# Mutating a minibinder against ribosomal protein S18-alanine N-acetyltransferase

The target is ribosomal protein S18-alanine N-acetyltransferase from Alteromonas.

Target sequence: MTADTYVLQTVAEQDIRAAYAIHKAAVTNHWSYSTFADCVSQPYTLLVSKSEIQVIGYAIILTVADEATLMDIALVPEMRGHGRGKILLHAVTDHCEKNGASSIWLEVRASNHVAQNLYHSFSFQTVEVRKNYYITGATKEDAVIMQRILKDTK

Starting binder: MSEDLEEVFRALVRLAERYVGEGRAEEAKMSKMSDNRYALRVRIGNTVYTFIASKDGKLRLIFKRPR

Here is the predicted structure of the unmutated complex.
């Protein structure tokens, strides 16, 4: 039987360390550990995705009143695709709903079509494209700003 | 809201307005953090800004989005 994947809100140090290792490997311009670890406390939430006992991914959410921002989301490379991203993103949207958010916002690189397609499948919609938002040395890349409405606020 | 929190809120909104450099906040929400920091969401013009702020006047932009 395939091991089940599940998601927890973490405060355990060992899980924070494991999620940080994924962050460091996934991001060239990564945060310090202390900045990353602050995300276990309000107004942030750190979610970790596990397969059996192993942390395989994480998500960081910031909530201010009725609005959530998905600050970061990552899986180990070998776990990308095959539904585990959906499990993690479902947990993100579920957390935001349970905490009373009306909407979720995020930004994503224009070249990251895999993530954008996943977000679209979760009813995120593109709201804005910011030209030359991401800068790495001499290279510039657009950001796509996306929104999921959880609660209609007219 | 207590008088202290109301004063903090107004002070942080003014700080955000100075950071942006023009315009007035037309909507604002604040959440208190456990370490005397605050998360502030404020709309100035057609842009919504989210900051982490402290009473000592430090302000860090976290996210911005269109209205």
């Amino acid at each position: 039987m395939t091991a089940d994947t599940y998601v927890l809100q973490t405060v355990a140090e060992q899980d924070i360390r494991a999620a940080y290792a994924i962050h460091k490997a996934a991001v060239t311009n990564h945060w310090s550990y202390s900045t990353f670890a602050d995300c276990v406390s309000q107004p942030y939430t750190l979610l970790v995705s596990k397969s059996e006992i192993q942390v395989i991914g994480y998500a960081i959410i910031l909530t201010v009143a009725d609005e959530a921002t998905l600050m970061d989301i990552a899986l180990v490379p070998e776990m990308r695709g095959h539904g585990r991203g959906k499990i993690l993103l479902h947990a993100v949207t579920d957390h935001c709903e349970k905490n009373g958010a009306s909407s979720i916002w995020l930004e994503v690189r224009a070249s990251n079509h895999v993530a954008q397609n996943l977000y679209h499948s979760f009813s995120f919609q593109t709201v804005e494209v910011r030209k030359n938002y991401y800068i790495t040395g001499a290279t510039k890349e657009d950001a796509v700003i996306m929104q999921r409405i959880l609660k209609d606020t007219k | 809201m207590s008088e202290d929190l109301e004063e903090v809120f107004r002070a942080l909104v003014r700080l955000a307005e100075r950071y942006v450099g023009e315009g007035r906040a037309e909507e604002a929400k604040m959440s208190k953090m456990s370490d005397n920091r605050y998360a502030l969401r404020v709309r100035i013009g057609n842009t919504v800004y989210t900051f982490i702020a402290s009473k000592d006047g430090k302000l860090r932009l976290i996210f911005k989005r269109p209205r």

Every structure and change in binding here is predicted, not measured.

## Step 1: R41V, F63K

R41V with F63K seems to hurt predicted binding badly relative to the starting design, which remains the reference. Binder R41 hydrogen-bonds to the backbone of target V64, lies against V64 and E67, and forms a salt bridge with D66. Binder F63 rests on target T69, W105, L106 and E107. Valine cannot make arginine's polar bonds, and lysine replaces a ring with a charge. The variant has no reliable modelled placement, so its contacts are unknown.

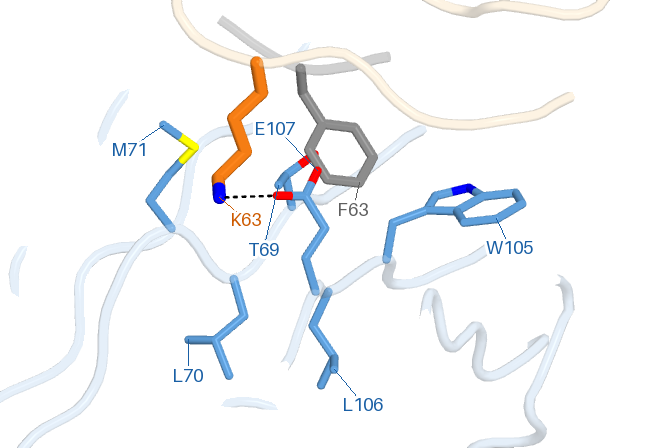
F63K near target T69, W105 and E107, with the old side chain gray, the new one orange and target residues blue. The close-ups each come from a single predicted structure, whose polar contacts are dashed; the text follows the consensus of the predictions, so the two can differ.

## Step 2: S31A, R60Q

In the S31A, R60Q mutant, predicted binding is greatly enhanced, and it becomes the reference. Binder S31 hydrogen-bonded to the backbone of target A65; alanine instead sits against target P43, a nonpolar match. Binder M33 gains contact with target Y44, while binder A39 eases off P43. Position 60 has no consistent contact either way. Better nonpolar packing may explain the gain, but neither mutation is tested alone.

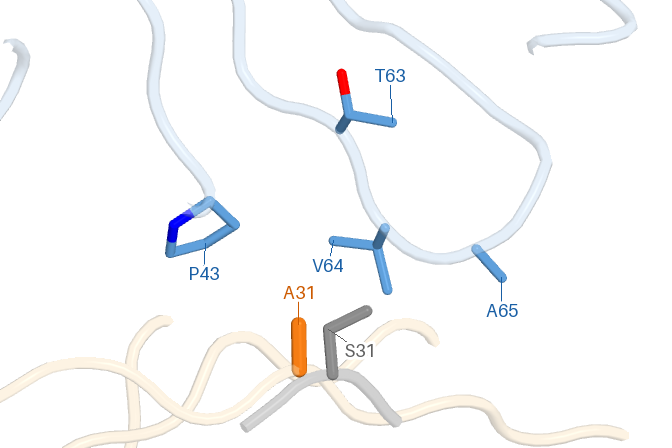
S31A near target P43 and A65.

## Step 3: M30I, M33D, R41N, P66I

If M30I, M33D, R41N and P66I are made, the binder is predicted to bind far worse, with no dependable placement. Aspartate brings charge where binder M33 covers target P43 and Y44, and asparagine lacks R41's reach and charge. Binder P66 normally lies on target V127 and E128, whereas M30 only grazes target V64. The reference stands.

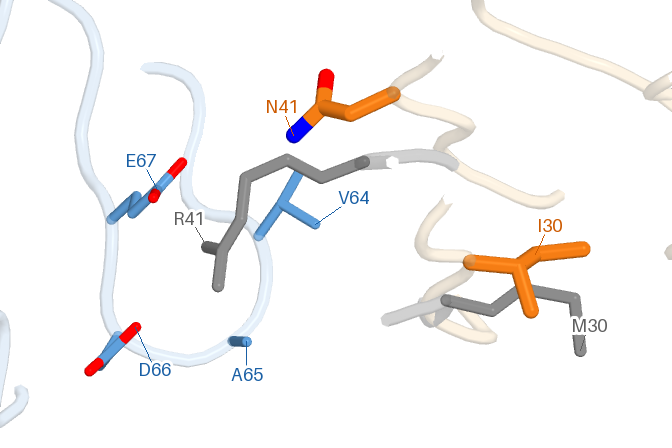
R41N and M30I near target V64, D66 and E67.

## Step 4: R37M, A39Y

With R37M and A39Y, computed binding gets much worse, and both are dropped. Methionine cannot keep binder R37's salt bridge to target D38. Binder A39 just brushes target P43, L62 and V64, so tyrosine might crowd them, though the model settles on no arrangement that could show this.

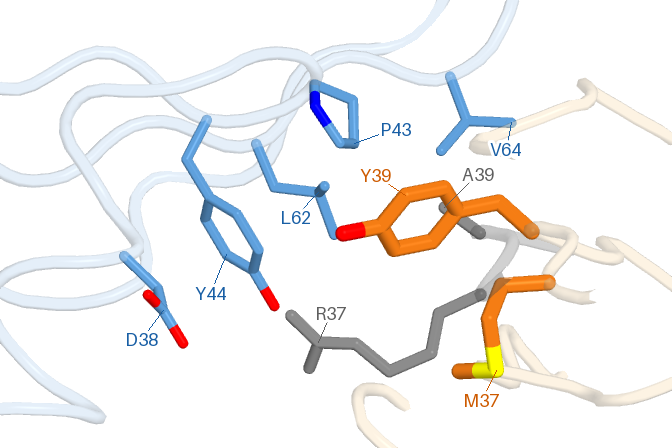
A39Y and R37M near target D38, P43 and L62.

## Step 5: A31F, I62P, F63M, K64Q

Given A31F, I62P, F63M and K64Q, the variant is expected to fall far short of the reference. Its placement is unresolved. Binder I62 contacts target L62 and M71, and proline there could distort the strand carrying F63 and K64, whose backbone hydrogen-bonds to target R130. Phenylalanine at 31 also adds bulk beside target P43.

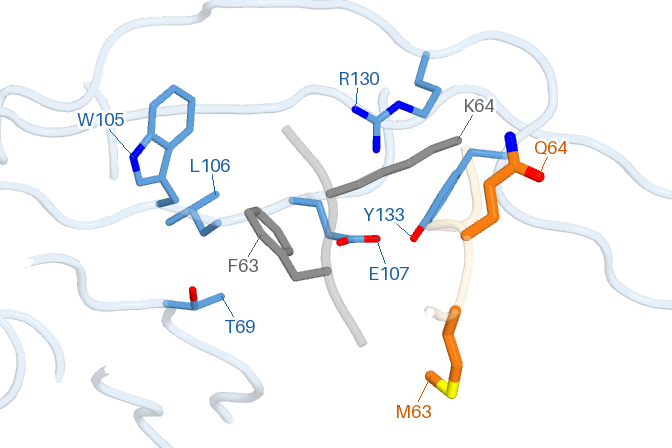
F63M and K64Q, superimposed on the reference, near target W105 and R130.

## Step 6: R41S, T50L, F63R, P66G

The predicted verdict on R41S, T50L, F63R and P66G is much weaker binding, with no trustworthy complex. The binder gives up R41's charge beside target D66, F63's ring against target W105, and P66's rigidity. Binder T50 only skims target L62, so leucine's effect is unclear.

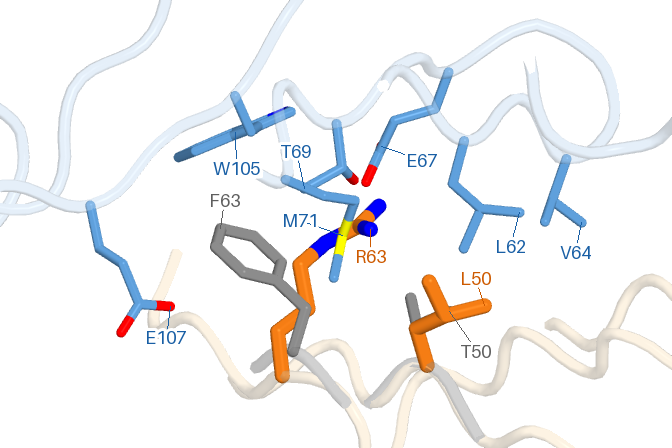
F63R and T50L, superimposed on the reference, near target L62 and W105.

## Step 7: A31G, K32L, I52L, F63M

A31G, K32L, I52L and F63M together seem to harm predicted binding severely, leaving the position on the target uncertain. Binder K32 and I52 are marginal contacts. The likelier causes are losing A31's methyl group against target P43 and exchanging F63's flat ring for a flexible chain.

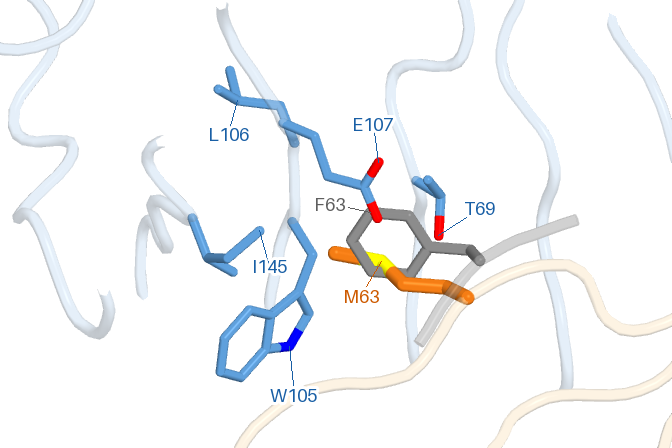
F63M near target T69, W105 and I145.

## Step 8: A39S, P66N

In the A39S, P66N mutant, predicted binding is sharply diminished. Serine adds a hydroxyl near nonpolar target P43, L62 and V64, while asparagine replaces the ring lying on target V127 and E128. Added polarity may be costly at either site, but no credible complex emerges to check.

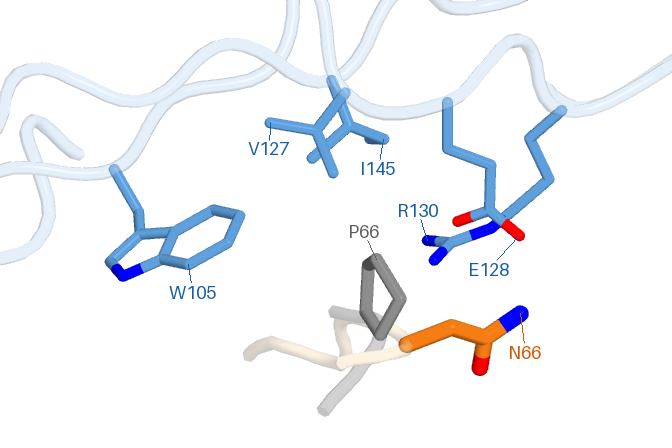
P66N, superimposed on the reference, near target V127 and E128.

## Step 9: R37I, I62A, F63R, K64Q

If R37I, I62A, F63R and K64Q are introduced, the binder is expected to bind much worse, and it cannot be reliably positioned. Isoleucine cannot pair with target D38, alanine offers less surface to target L62 and M71, and arginine puts charge in F63's aromatic site. Any of these could contribute.

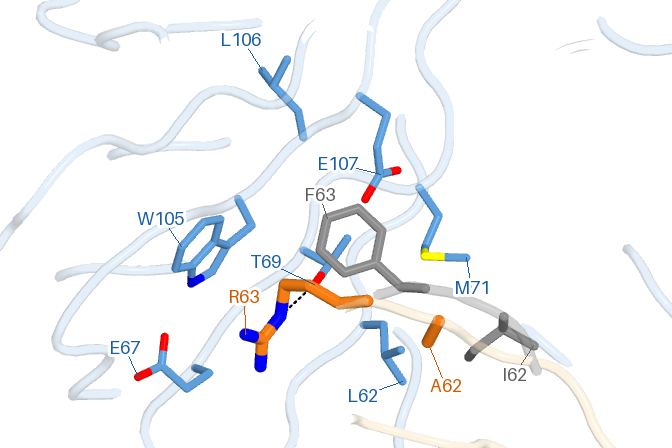
F63R and I62A near target L62, M71 and W105.

## Step 10: A31L, R41I, F63Y, R65H

With A31L, R41I, F63Y and R65H, modelled binding drops steeply and the placement is undetermined. Binder R65 lies along target W105 and forms a salt bridge with E67; histidine is shorter and mostly neutral. R41's charge goes too, so the added bulk at 31 and 63 cannot be judged separately.

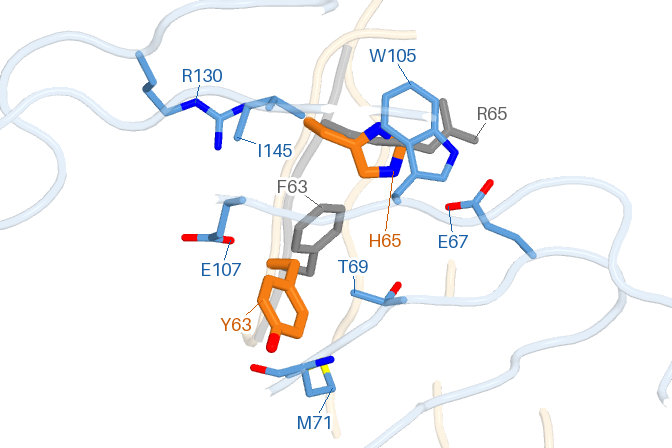
F63Y and R65H, superimposed on the reference, near target E67 and W105.

## Step 11: A31G, P66Q

Given A31G and P66Q, predicted binding falls well below the reference, without a convincing complex. Glycine leaves no side chain for target P43, and glutamine replaces the ring against target V127 and E128. Both loosen the backbone, which may also matter.

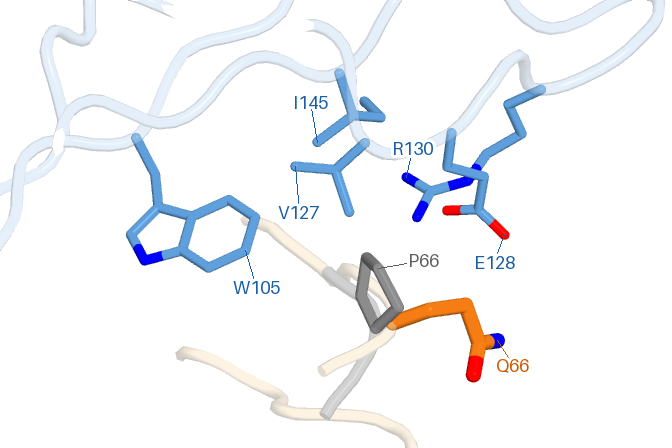
P66Q, superimposed on the reference, near target V127 and E128.

## Step 12: A39I, R41K, R65S, P66L

The computed verdict on A39I, R41K, R65S and P66L is a large loss, with no settled placement. Lysine keeps R41's charge but not its branched hydrogen-bonding tip. Serine cannot replace R65's salt bridge to target E67, and binder positions 39 and 66 both grow. The step 2 design remains the reference.

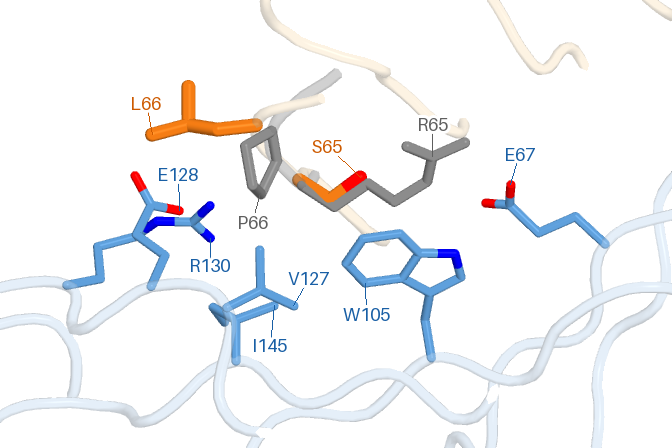
P66L and R65S, superimposed on the reference, near target E67, W105 and V127.

## Step 13: Y38F, T47Y, I62V, K64L

Y38F, T47Y, I62V and K64L seem to help predicted binding, and all are carried into a new reference. Binder T47 had no consistent contact, but the longer tyrosine hydrogen-bonds to target E128. Binder V62 keeps target M71 while losing L62. Binder L64 retains the packing and backbone hydrogen bond with target R130, and removes a like charge beside it. Binder position 38 still has no stable contact. The new bond or reduced repulsion could help, but neither is isolated.

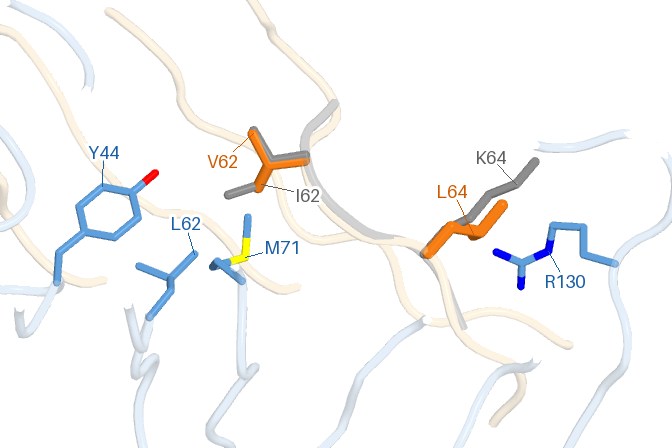
I62V and K64L near target L62, M71 and R130.

## Step 14: K29W, M33V, T50M, L64Y

In the K29W, M33V, T50M, L64Y mutant, predicted binding is diminished, so the reference holds. Binder W29 adds target V64 to lysine's contact with A65, and M50 now presses on target V64 and E67. Binder V33 keeps target P43 but trades Y44 for Q42, while Y64 preserves the R130 contacts.

Elsewhere, binder A39 gains packing on target P43, Y47 on E128, and R41 a salt bridge to E67. However, binder A31 leaves P43, R37 loses its salt bridge to D38, and R41 loses its hydrogen bond to the V64 backbone. These losses apparently outweigh the additions.

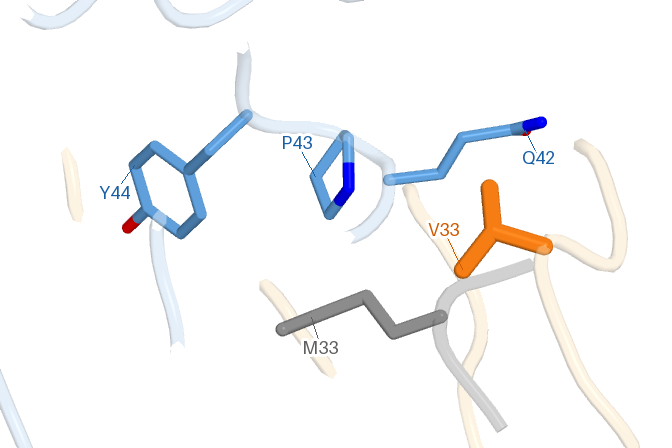
M33V near target Q42, P43 and Y44.

## Step 15: R41N, F63L, L64V, P66E

If R41N, F63L, L64V and P66E are made, binding is predicted to be far worse, with no reliable arrangement. Asparagine cannot form a salt bridge with target D66, leucine lacks F63's aromatic face, and glutamate may repel target E128. Valine at binder position 64 could in principle keep the backbone bond to target R130.

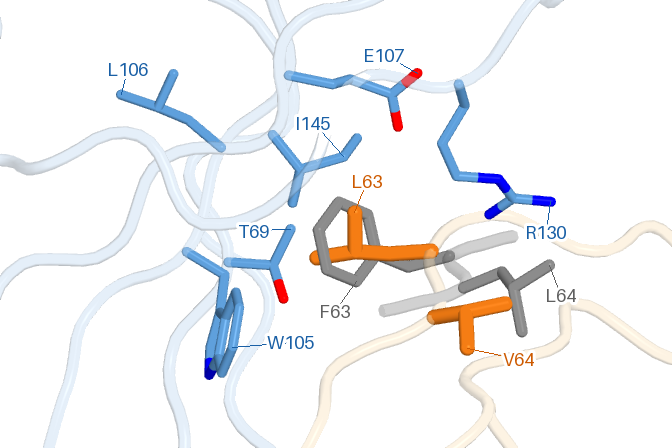
F63L and L64V near target W105 and R130.

## Step 16: K32L, L64Q, R65W, P66R

With K32L, L64Q, R65W and P66R, expected binding gets much worse and the placement is unclear. Although R41 and F63 remain, tryptophan cannot form R65's salt bridge to target E67, and arginine replaces compact P66 near target V127. The binder's C-terminal strand thus appears important beyond F63.

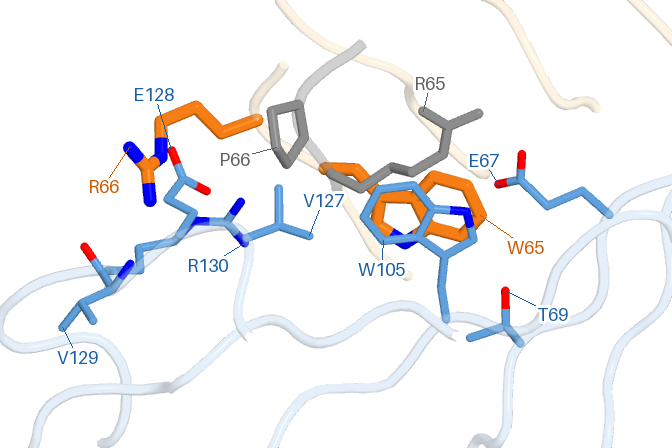
R65W and P66R, superimposed on the reference, near target E67, W105 and V127.

## Step 17: A31S, R41Y, F63Y, P66A

Given A31S, R41Y, F63Y and P66A, the variant is expected to trail the reference by a wide margin and has no dependable placement. Serine reverses a step 2 mutation, R41's charge beside target D66 disappears, and P66 loses its ring. The hydroxyl added to F63 again cannot be assessed alone.

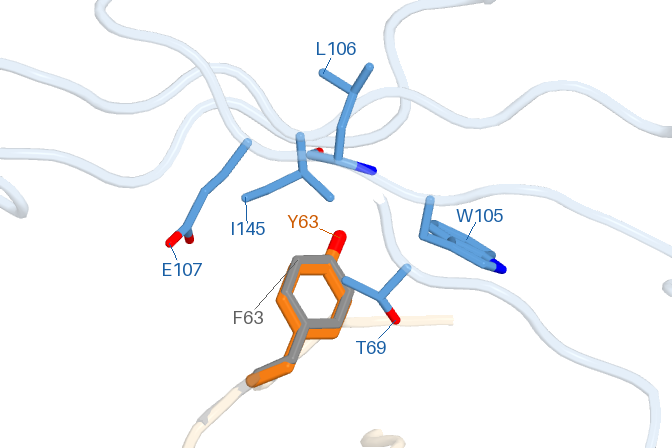
F63Y near target T69, W105 and E107.

## What the predictions favor

The best design is the step 13 reference, carrying S31A, Y38F, T47Y, R60Q, I62V and K64L. It is confidently modelled on the target and predicted to bind far better than the start.

Final binder: MSEDLEEVFRALVRLAERYVGEGRAEEAKMAKMSDNRFALRVRIGNYVYTFIASKDGKLQLVFLRPR

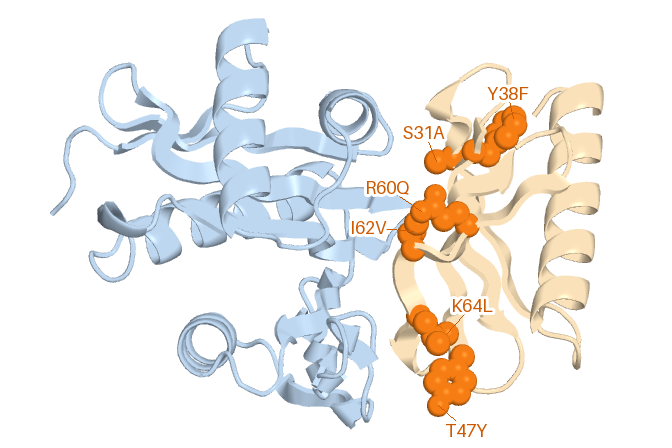
The final complex, with the target pale blue, the binder pale orange and side chains that differ from the start as orange spheres.

The predictions favor arginines at binder positions 37, 41 and 65, facing target D38, D66 and E67 respectively. They favor phenylalanine at 63 against target T69 and W105 through E107, and proline at 66 against V127 and E128. Every variant replacing one of these fares far worse, though always alongside other mutations.

Around this core, the preferred design has alanine at 31 and methionine at 33 for the target's P43 and Y44 patch, tyrosine at 47 reaching E128, and valine at 62 against M71. Position 64 hydrogen-bonds to target R130 through its backbone and does so with lysine, leucine or tyrosine.

The predictions argue against removing the arginines, replacing the rings at 63 and 66, moving away from alanine at 31 or 39, or adding bulk at the expense of existing polar bonds.